User: The target is a glutathione-dependent peroxiredoxin: MVIKVGEKIPSSNFKVLKGETPITISSEELFSNKKTVLFSVPGAFTPKSTNDQVPSYLKKADEIFSLGIEKIYCVSVNDSFVMDAWSKHCKVNGKILMLADGHCEFFTNIGLEMDCTRFTLGYRCERFSMIIDDDIVKSLNVEEPGGPVDISSAKVIVEQLKNENSRK
The starting design is an 83-residue minibinder: SELREKFAEYLSDEEFDRIYSLLEKYFGERGDENALRRLFAKLFFSFVGGAKPDTPEEKREILRRIFRKYMPDEAAEEILRKL

Folding the sequences together gives this model.
């Protein structure tokens, strides 16, 4: 089933490139005991992801951190070598950690995998963003399939973080 | 409806109407009209962008995969059994 607000992020493993070496980082390491923002892209180097979504998070990164977010993650099915190259292309400069869900395991476990076989892409993900607090989903913003970068943008995340802080 | 026309290449009118009726009942009983709309959007994209079903069984698997995103496995199988 598609994951819901209030549910716990399922256990998964991701790859990150450290130097030239892929290393494994667990979902527990990424999401436990911290408040984080996670957004997905259907693929590294895809136009909307490269030109709209990642730039929106880079522009808002410092504001997001000031609102209590410890880390910003971007996840895709691409392997860690591709994700590292894309990170450098986007010039994220350490503000966003690029995560590889190379087996589509994380996306499948949260019900947000997407079959893109007719586009010669295999299994990919829907475009979404989340606020995650100590493994618990606090917000989930899923774009319509094939739609623009809109509710999964950094602007919406900032608005949601501000609304949470106002209620506290 | 406009929705039936979008699915005409993938589902017969009878298939569509049966699926729609069963899903409308299921989500209506649970007060979740947003899930119904999202399910049909994902189902449409799955027919357009996914692996083409060459058999009725492959079409049924597409339905099963999409239904399981929005309901427990047992509920998905019950709806499929009625199709």
């Amino acid at each position: 089933m598609v994951i819901k607000v209030g549910e716990k992020i399922p256990s998964s493993n991701f790859k990150v490139l450290k130097g030239e070496t892929p290393i494994t980082i667990s979902s527990e390491e990424l999401f436990s005991n911290k408040k984080t923002v996670l957004f997905s892209v259907p693929g590294a180097f895809t136009p909307k992801s490269t030109n709209d979504q990642v730039p929106s998070y880079l522009k808002k990164a410092d504001e997001i951190f000031s609102l209590g977010i410890e880390k910003i993650y971007c996840v895709s099915v691409n392997d860690s070598f591709v994700m590292d190259a894309w990170s450098k292309h986007c010039k994220v400069n350490g503000k966003i950690l690029m995560l590889a869900d190379g087996h589509c395991e994380f996306f499948t476990n949260i019900g947000l995998e997407m079959d893109c076989t007719r586009f010669t892409l295999g299994y990919r993900c829907e475009r979404f963003s989340m606020i995650i607090d100590d493994d618990i989903v606090k917000s989930l913003n899923v774009e319509e399939p094939g739609g623009p970068v809109d509710i999964s943008s950094a602007k919406v995340i900032v608005e949601q973080l501000k609304n949470e802080n106002s209620r506290k | 409806s406009e929705l039936r026309e979008k699915f005409a290449e993938y589902l017969s009118d009878e298939e569509f109407d049966r699926i729609y009726s069963l899903l409308e009942k299921y989500f209506g009983e649970r007060g979740d009209e947003n899930a119904l709309r999202r399910l049909f959007a994902k189902l449409f994209f799955s027919f357009v962008g996914g692996a083409k079903p060459d058999t009725p069984e492959e079409k049924r698997e597409i339905l099963r995969r999409i239904f399981r995103k929005y309901m427990p496995d047992e509920a998905a199988e019950e709806i499929l059994r009625k199709l």
What is the site like?

Advisor: It includes the target's N-terminal M1 and V2, the stretch from G111 to F119, E126, and V142 to G146. Acidic side chains such as D115, E126 and E144 accompany the nonpolar M114, F119 and P145. All structures and binding effects here are computed, not measured.

User: What does K52->R, in a binder loop, do?

Advisor: Computed binding is about the same. The substitution preserves the positive charge, and neither version can be placed reliably on the target. The starting design remains the reference, the best so far, from which each mutant is made.

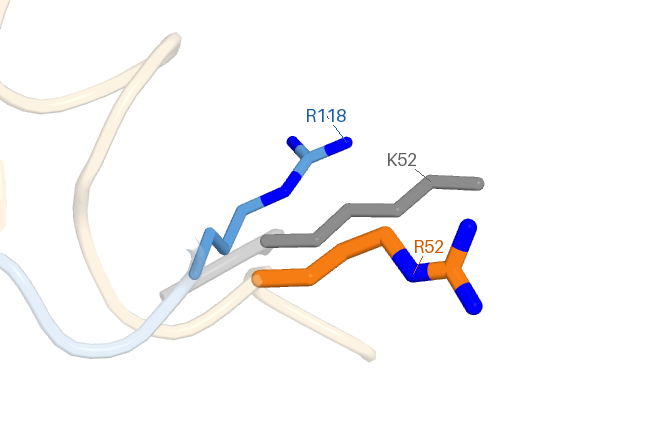
K52->R near target R118, with the old side chain gray, the new one orange and target residues blue. Dashes in these pictures mark polar contacts in a single prediction; some don't hold up in repeat predictions, and the text doesn't count them.

User: And K52->V/K69->A?

Advisor: Predicted binding is weaker. The binder loses lysines from the loop and helix 4, but with no dependable pose before or after, contacts cannot explain the result.

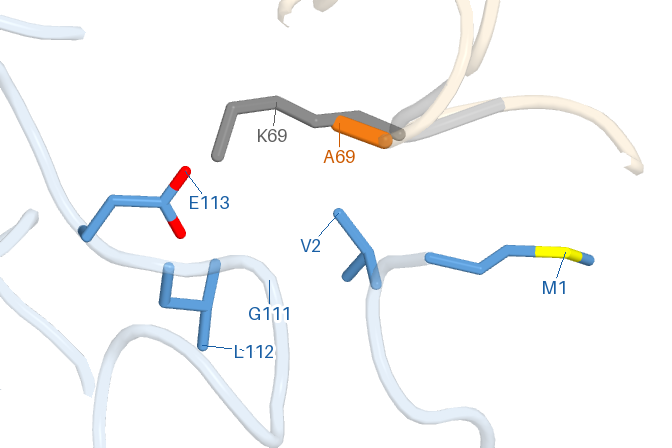
K69->A with target M1, V2 and G111 to E113.

User: What about K42->N, in helix 3?

Advisor: Computed binding goes up sharply, and this mutant becomes the reference. The binder now has a defined pose, with its N42 just grazing target E126 and P145. So light a contact suggests that the gain comes from removing lysine, which may be too long to fit here despite the nearby acid.

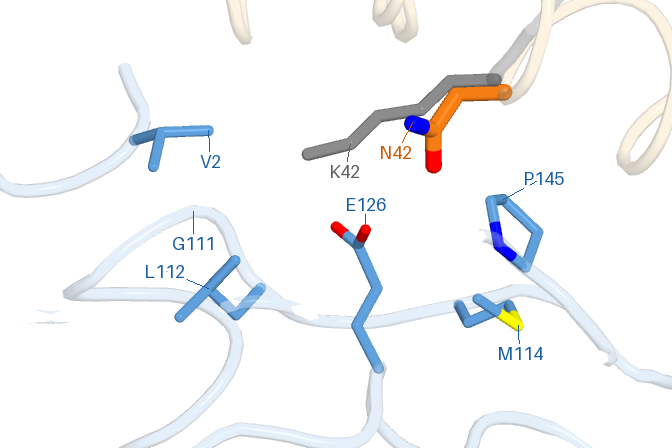
K42->N with target M114, E126 and P145.

User: How does F45->R/K69->L/Y70->F compare with that?

Advisor: It is strongly disfavored by the calculation, and the pose becomes uncertain. In the reference, binder F45 rests against target M114, F119 and P145, and binder Y70 against target V2. Binder K69 forms a salt bridge with target E126 and hydrogen bonds to the backbone of G111 and E113. Leucine cannot make those bonds, and arginine brings charge to a nonpolar patch, though the separate costs are unknown.

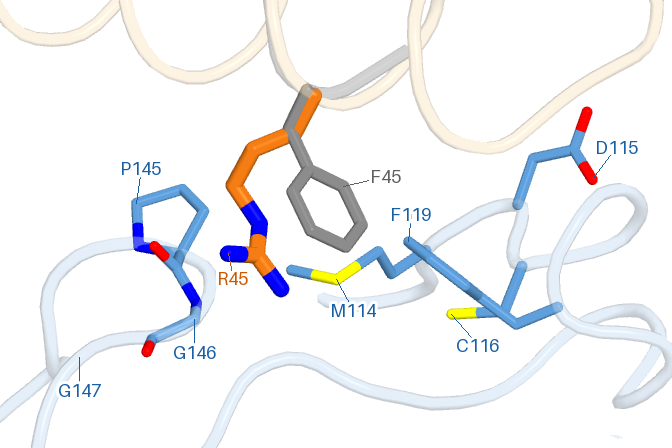
F45->R laid onto the reference pose, with target M114, F119 and P145.

User: What happens with A51->R, in the loop after helix 3?

Advisor: Predicted binding is much weaker. Either residue hydrogen-bonds through its backbone to target D115 and touches T117, and binder V48 even gains a backbone bond to target R118. The contacts do not explain the drop.

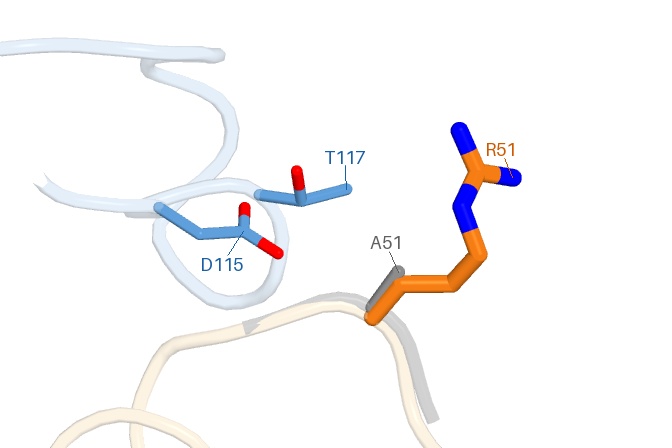
A51->R beside target D115 and T117.

User: And A51->P?

Advisor: Computed binding goes down. Proline still touches target T117, but the bond to D115 disappears, probably because proline has no backbone NH to donate. New contacts from binder V48 to target R118 and F119 apparently do not compensate.

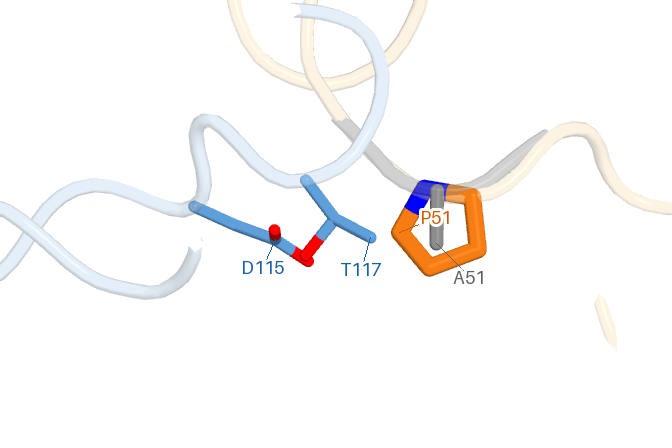
A51->P beside target D115 and T117.

User: What does R37->Y/R68->F/P72->E do?

Advisor: It is predicted to destabilize the complex greatly. Binder R37 and R38 both lose salt bridges to target E144, although the new tyrosine hydrogen-bonds to it and binder R65 gains a bridge to target D115. Binder F68 retains the backbone bond to target M1, while E72 hardly reaches that methionine, which proline rested against. Poorer charge pairing and lost nonpolar contact may both contribute.

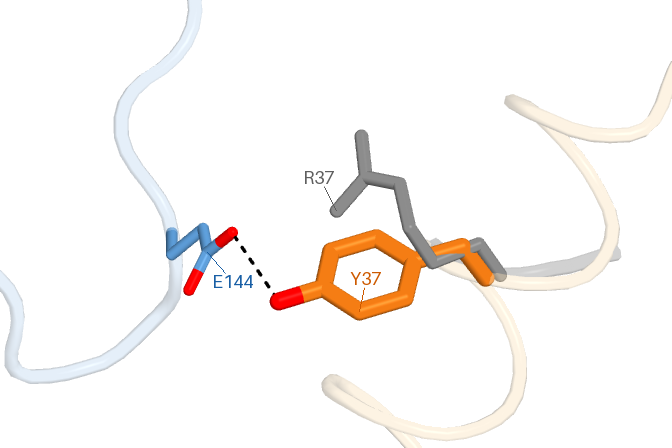
R37->Y beside target E144.

User: What about G49->A/A51->R?

Advisor: Predicted binding is stronger, and both substitutions enter the reference. At the end of helix 3, binder A49 keeps glycine's backbone bonds with target T117 and R118 and adds contact with F119, a suitable partner for a methyl group. Binder R51 retains alanine's contacts, and G50 gains a backbone bond with target D115. Since A51->R alone is strongly disfavored, G49->A appears to make the difference, at least alongside arginine.

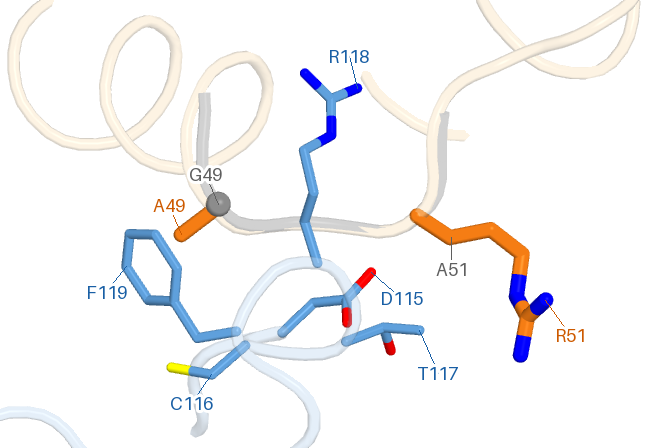
G49->A/A51->R with target D115 to F119.

User: And R38->M/K52->R/D54->E?

Advisor: This mutant is favored by the calculation and becomes the reference. Binder M38 lies against target E144, giving up arginine's salt bridges to E126 and E144 and its bonds to the V142 and E143 backbone. Binder R52 touches target R118 despite their like charges, and position 54 has no lasting contact. Binder N42 settles against target P145, while A41 and F47 lose contacts. With so much lost, the contacts do not readily explain the gain.

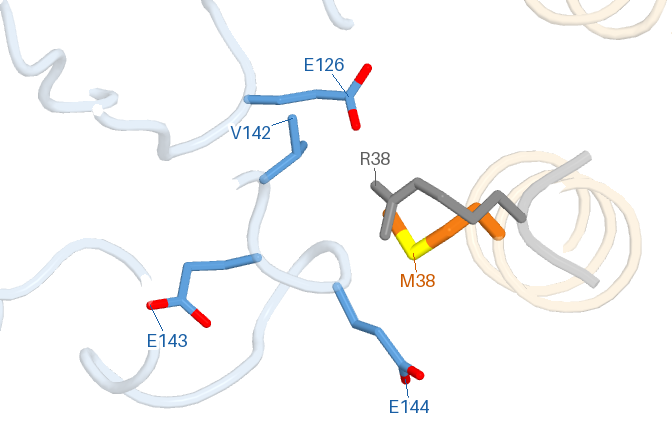
R38->M with target E126 and V142 to E144.

User: How does Y10->F/F44->H fare?

Advisor: Computed binding is essentially unchanged, so the reference stays. Neither binder position, 10 in a loop or 44 in helix 3, steadily touches the target before or after.

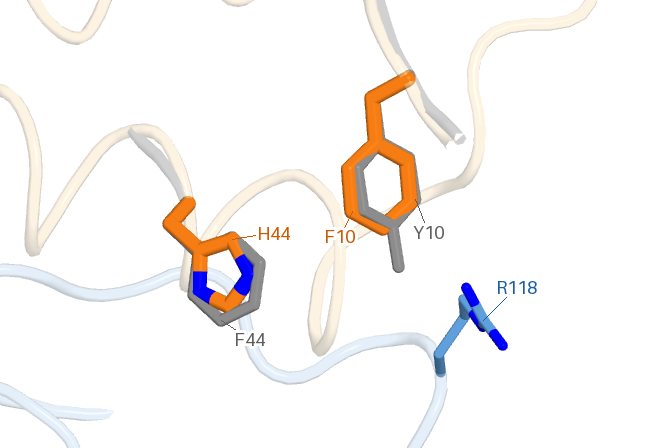
Y10->F/F44->H with target R118.

User: What about F45->D/A49->Q/K69->R?

Advisor: Computed binding goes down steeply, leaving no reliable pose. Aspartate replaces the binder ring that lies against target M114, C116 and P145. Glutamine may crowd target F119, and arginine may not reproduce lysine's bonding geometry around target G111, E113 and E126. Any of these could be responsible.

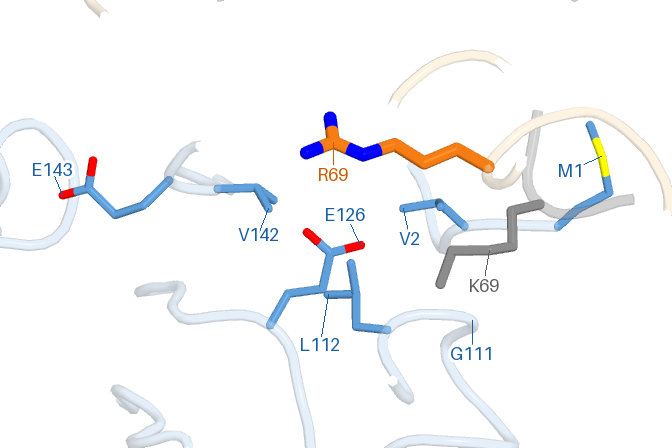
K69->R with target V2, G111 and E126.

User: And R37->K/N42->D/A49->R?

Advisor: Predicted binding is far weaker, and the binder's placement is again uncertain. In the reference, binder N42 hydrogen-bonds to target E126, which aspartate would probably repel. Arginine may be too bulky for alanine's place beside target F119, and lysine may pair less well with target E144. The mutant does not separate these effects.

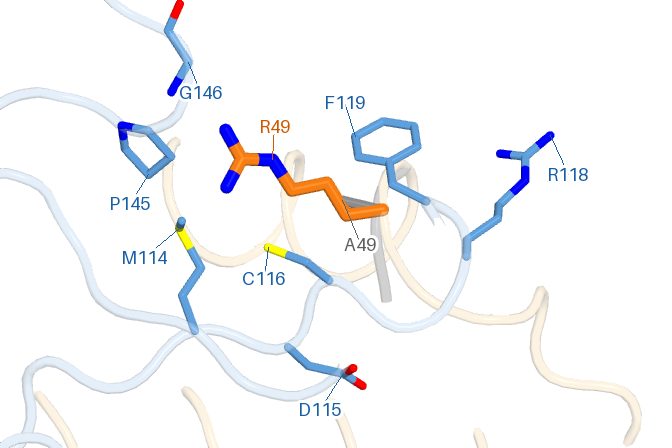
A49->R laid onto the reference pose, with target C116, R118 and F119.

User: What does N42->S/R51->P/R52->P do?

Advisor: It is disfavored by the calculation. The shorter serine loses the hydrogen bond to target E126 and only brushes P145. The prolines still touch target D115, T117 and R118, and binder V48 gains contact with target F119, but the backbone bond from position 51 is gone. That loss echoes A51->P and may contribute here too.

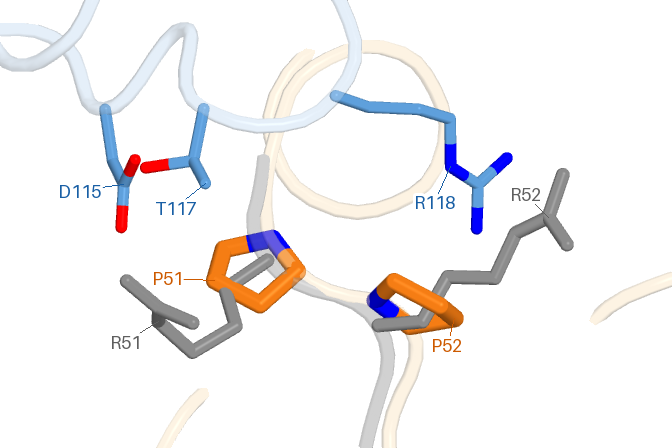
R51->P/R52->P with target D115, T117 and R118.

User: How about A41->W/N42->H/F47->Q, all in helix 3?

Advisor: Together they are predicted to destabilize the complex. Tryptophan extends alanine's contact with target E144 to P145, histidine keeps the hydrogen bond to target E126, and the glutamine backbone bonds to target R118. Other gains include a salt bridge from binder E9 to that arginine. However, binder G50 loses its backbone bond with target D115, so the bulkier residues may shift the loop out of alignment.

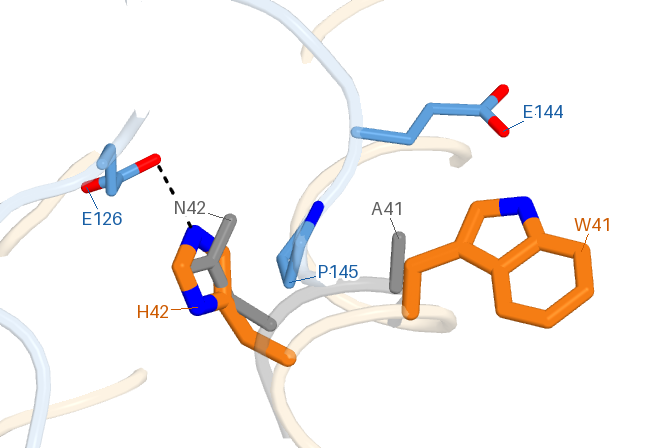
A41->W/N42->H with target E126, E144 and P145.

User: And L23->V?

Advisor: Predicted binding holds about level. Neither side chain at this helix 2 position makes a steady contact with the target, and the reference keeps leucine.

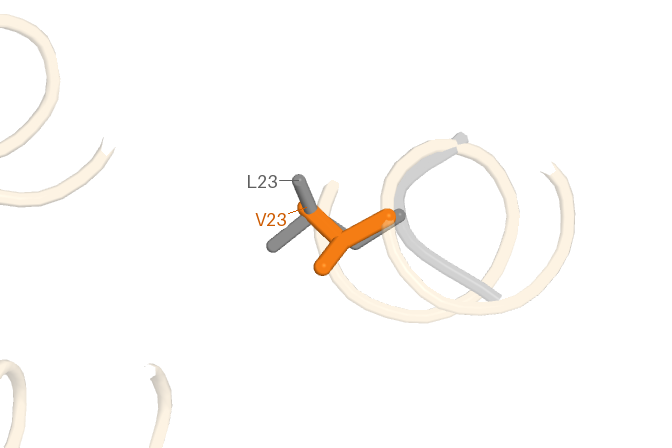
L23->V, with no target residue close enough to draw.

User: What does F44->H do alone?

Advisor: The calculation shows little difference, as it does when Y10->F is included. Neither ring engages the target consistently, which probably explains the tolerance. The reference stays.

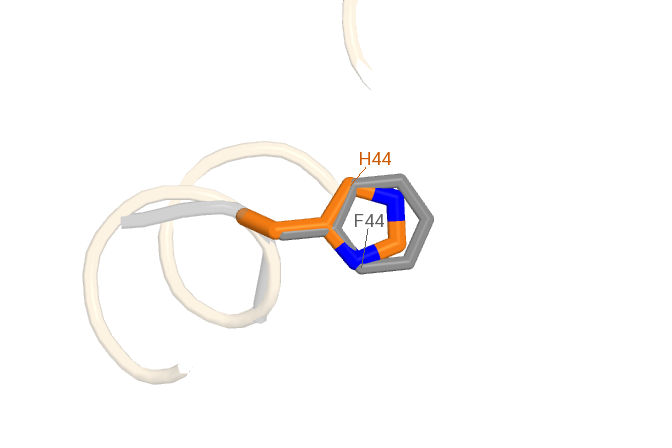
F44->H, with no target residue near enough to show.

User: What about A41->G/Y70->L?

Advisor: Computed binding goes down a long way, and no dependable pose remains. Glycine removes the methyl group that touches target E144 and may loosen helix 3, while leucine replaces the ring lying against target V2. Either or both could matter.

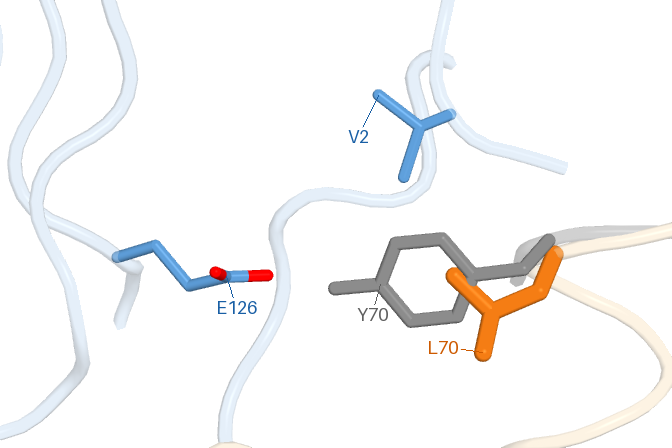
Y70->L laid onto the reference pose, with target V2 and E126.

User: Which design is best overall?

Advisor: The one carrying R38->M/K42->N/G49->A/A51->R/K52->R/D54->E, which has a confidently modelled interface and far stronger predicted binding than the start: SELREKFAEYLSDEEFDRIYSLLEKYFGERGDENALRMLFANLFFSFVAGRRPETPEEKREILRRIFRKYMPDEAAEEILRKL

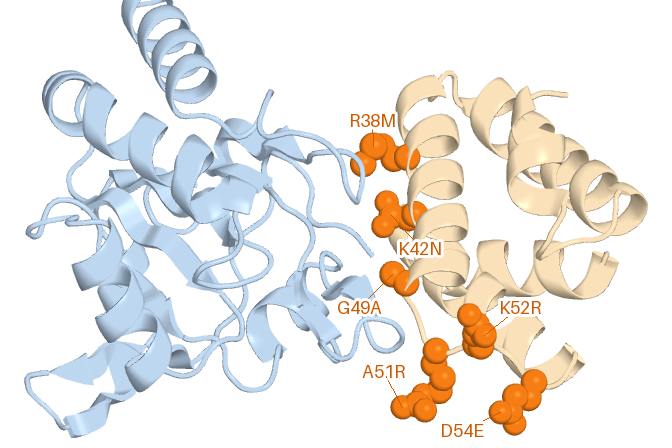
The final complex, with the target pale blue, the binder pale orange and side chains that differ from the start as orange spheres.

User: So what does this target want from a binder?

Advisor: The predictions favor an interface carried by helix 3, the following loop and helix 4. The clearest preferences are a compact, neutral asparagine at binder position 42, facing target E126 and P145, and alanine at 49, against target F119, in combination with R51. The binder backbone from 48 to 51 supplies hydrogen bonds to target D115, T117 and R118.

Combined substitutions suggest, less directly, keeping aromatic F45 on the target's nonpolar patch, positive R37 and K69 opposite target E144 and E126, small A41 beside target E144, and Y70 against target V2. Binder positions 10, 23 and 44 tolerate the changes tried.

The calculations disfavor lysine at binder position 42, proline at 51, and arginine at 51 while 49 is glycine. Charge at 45, an acid at 42 and long side chains at 49 also look best avoided, though they appear only alongside other substitutions.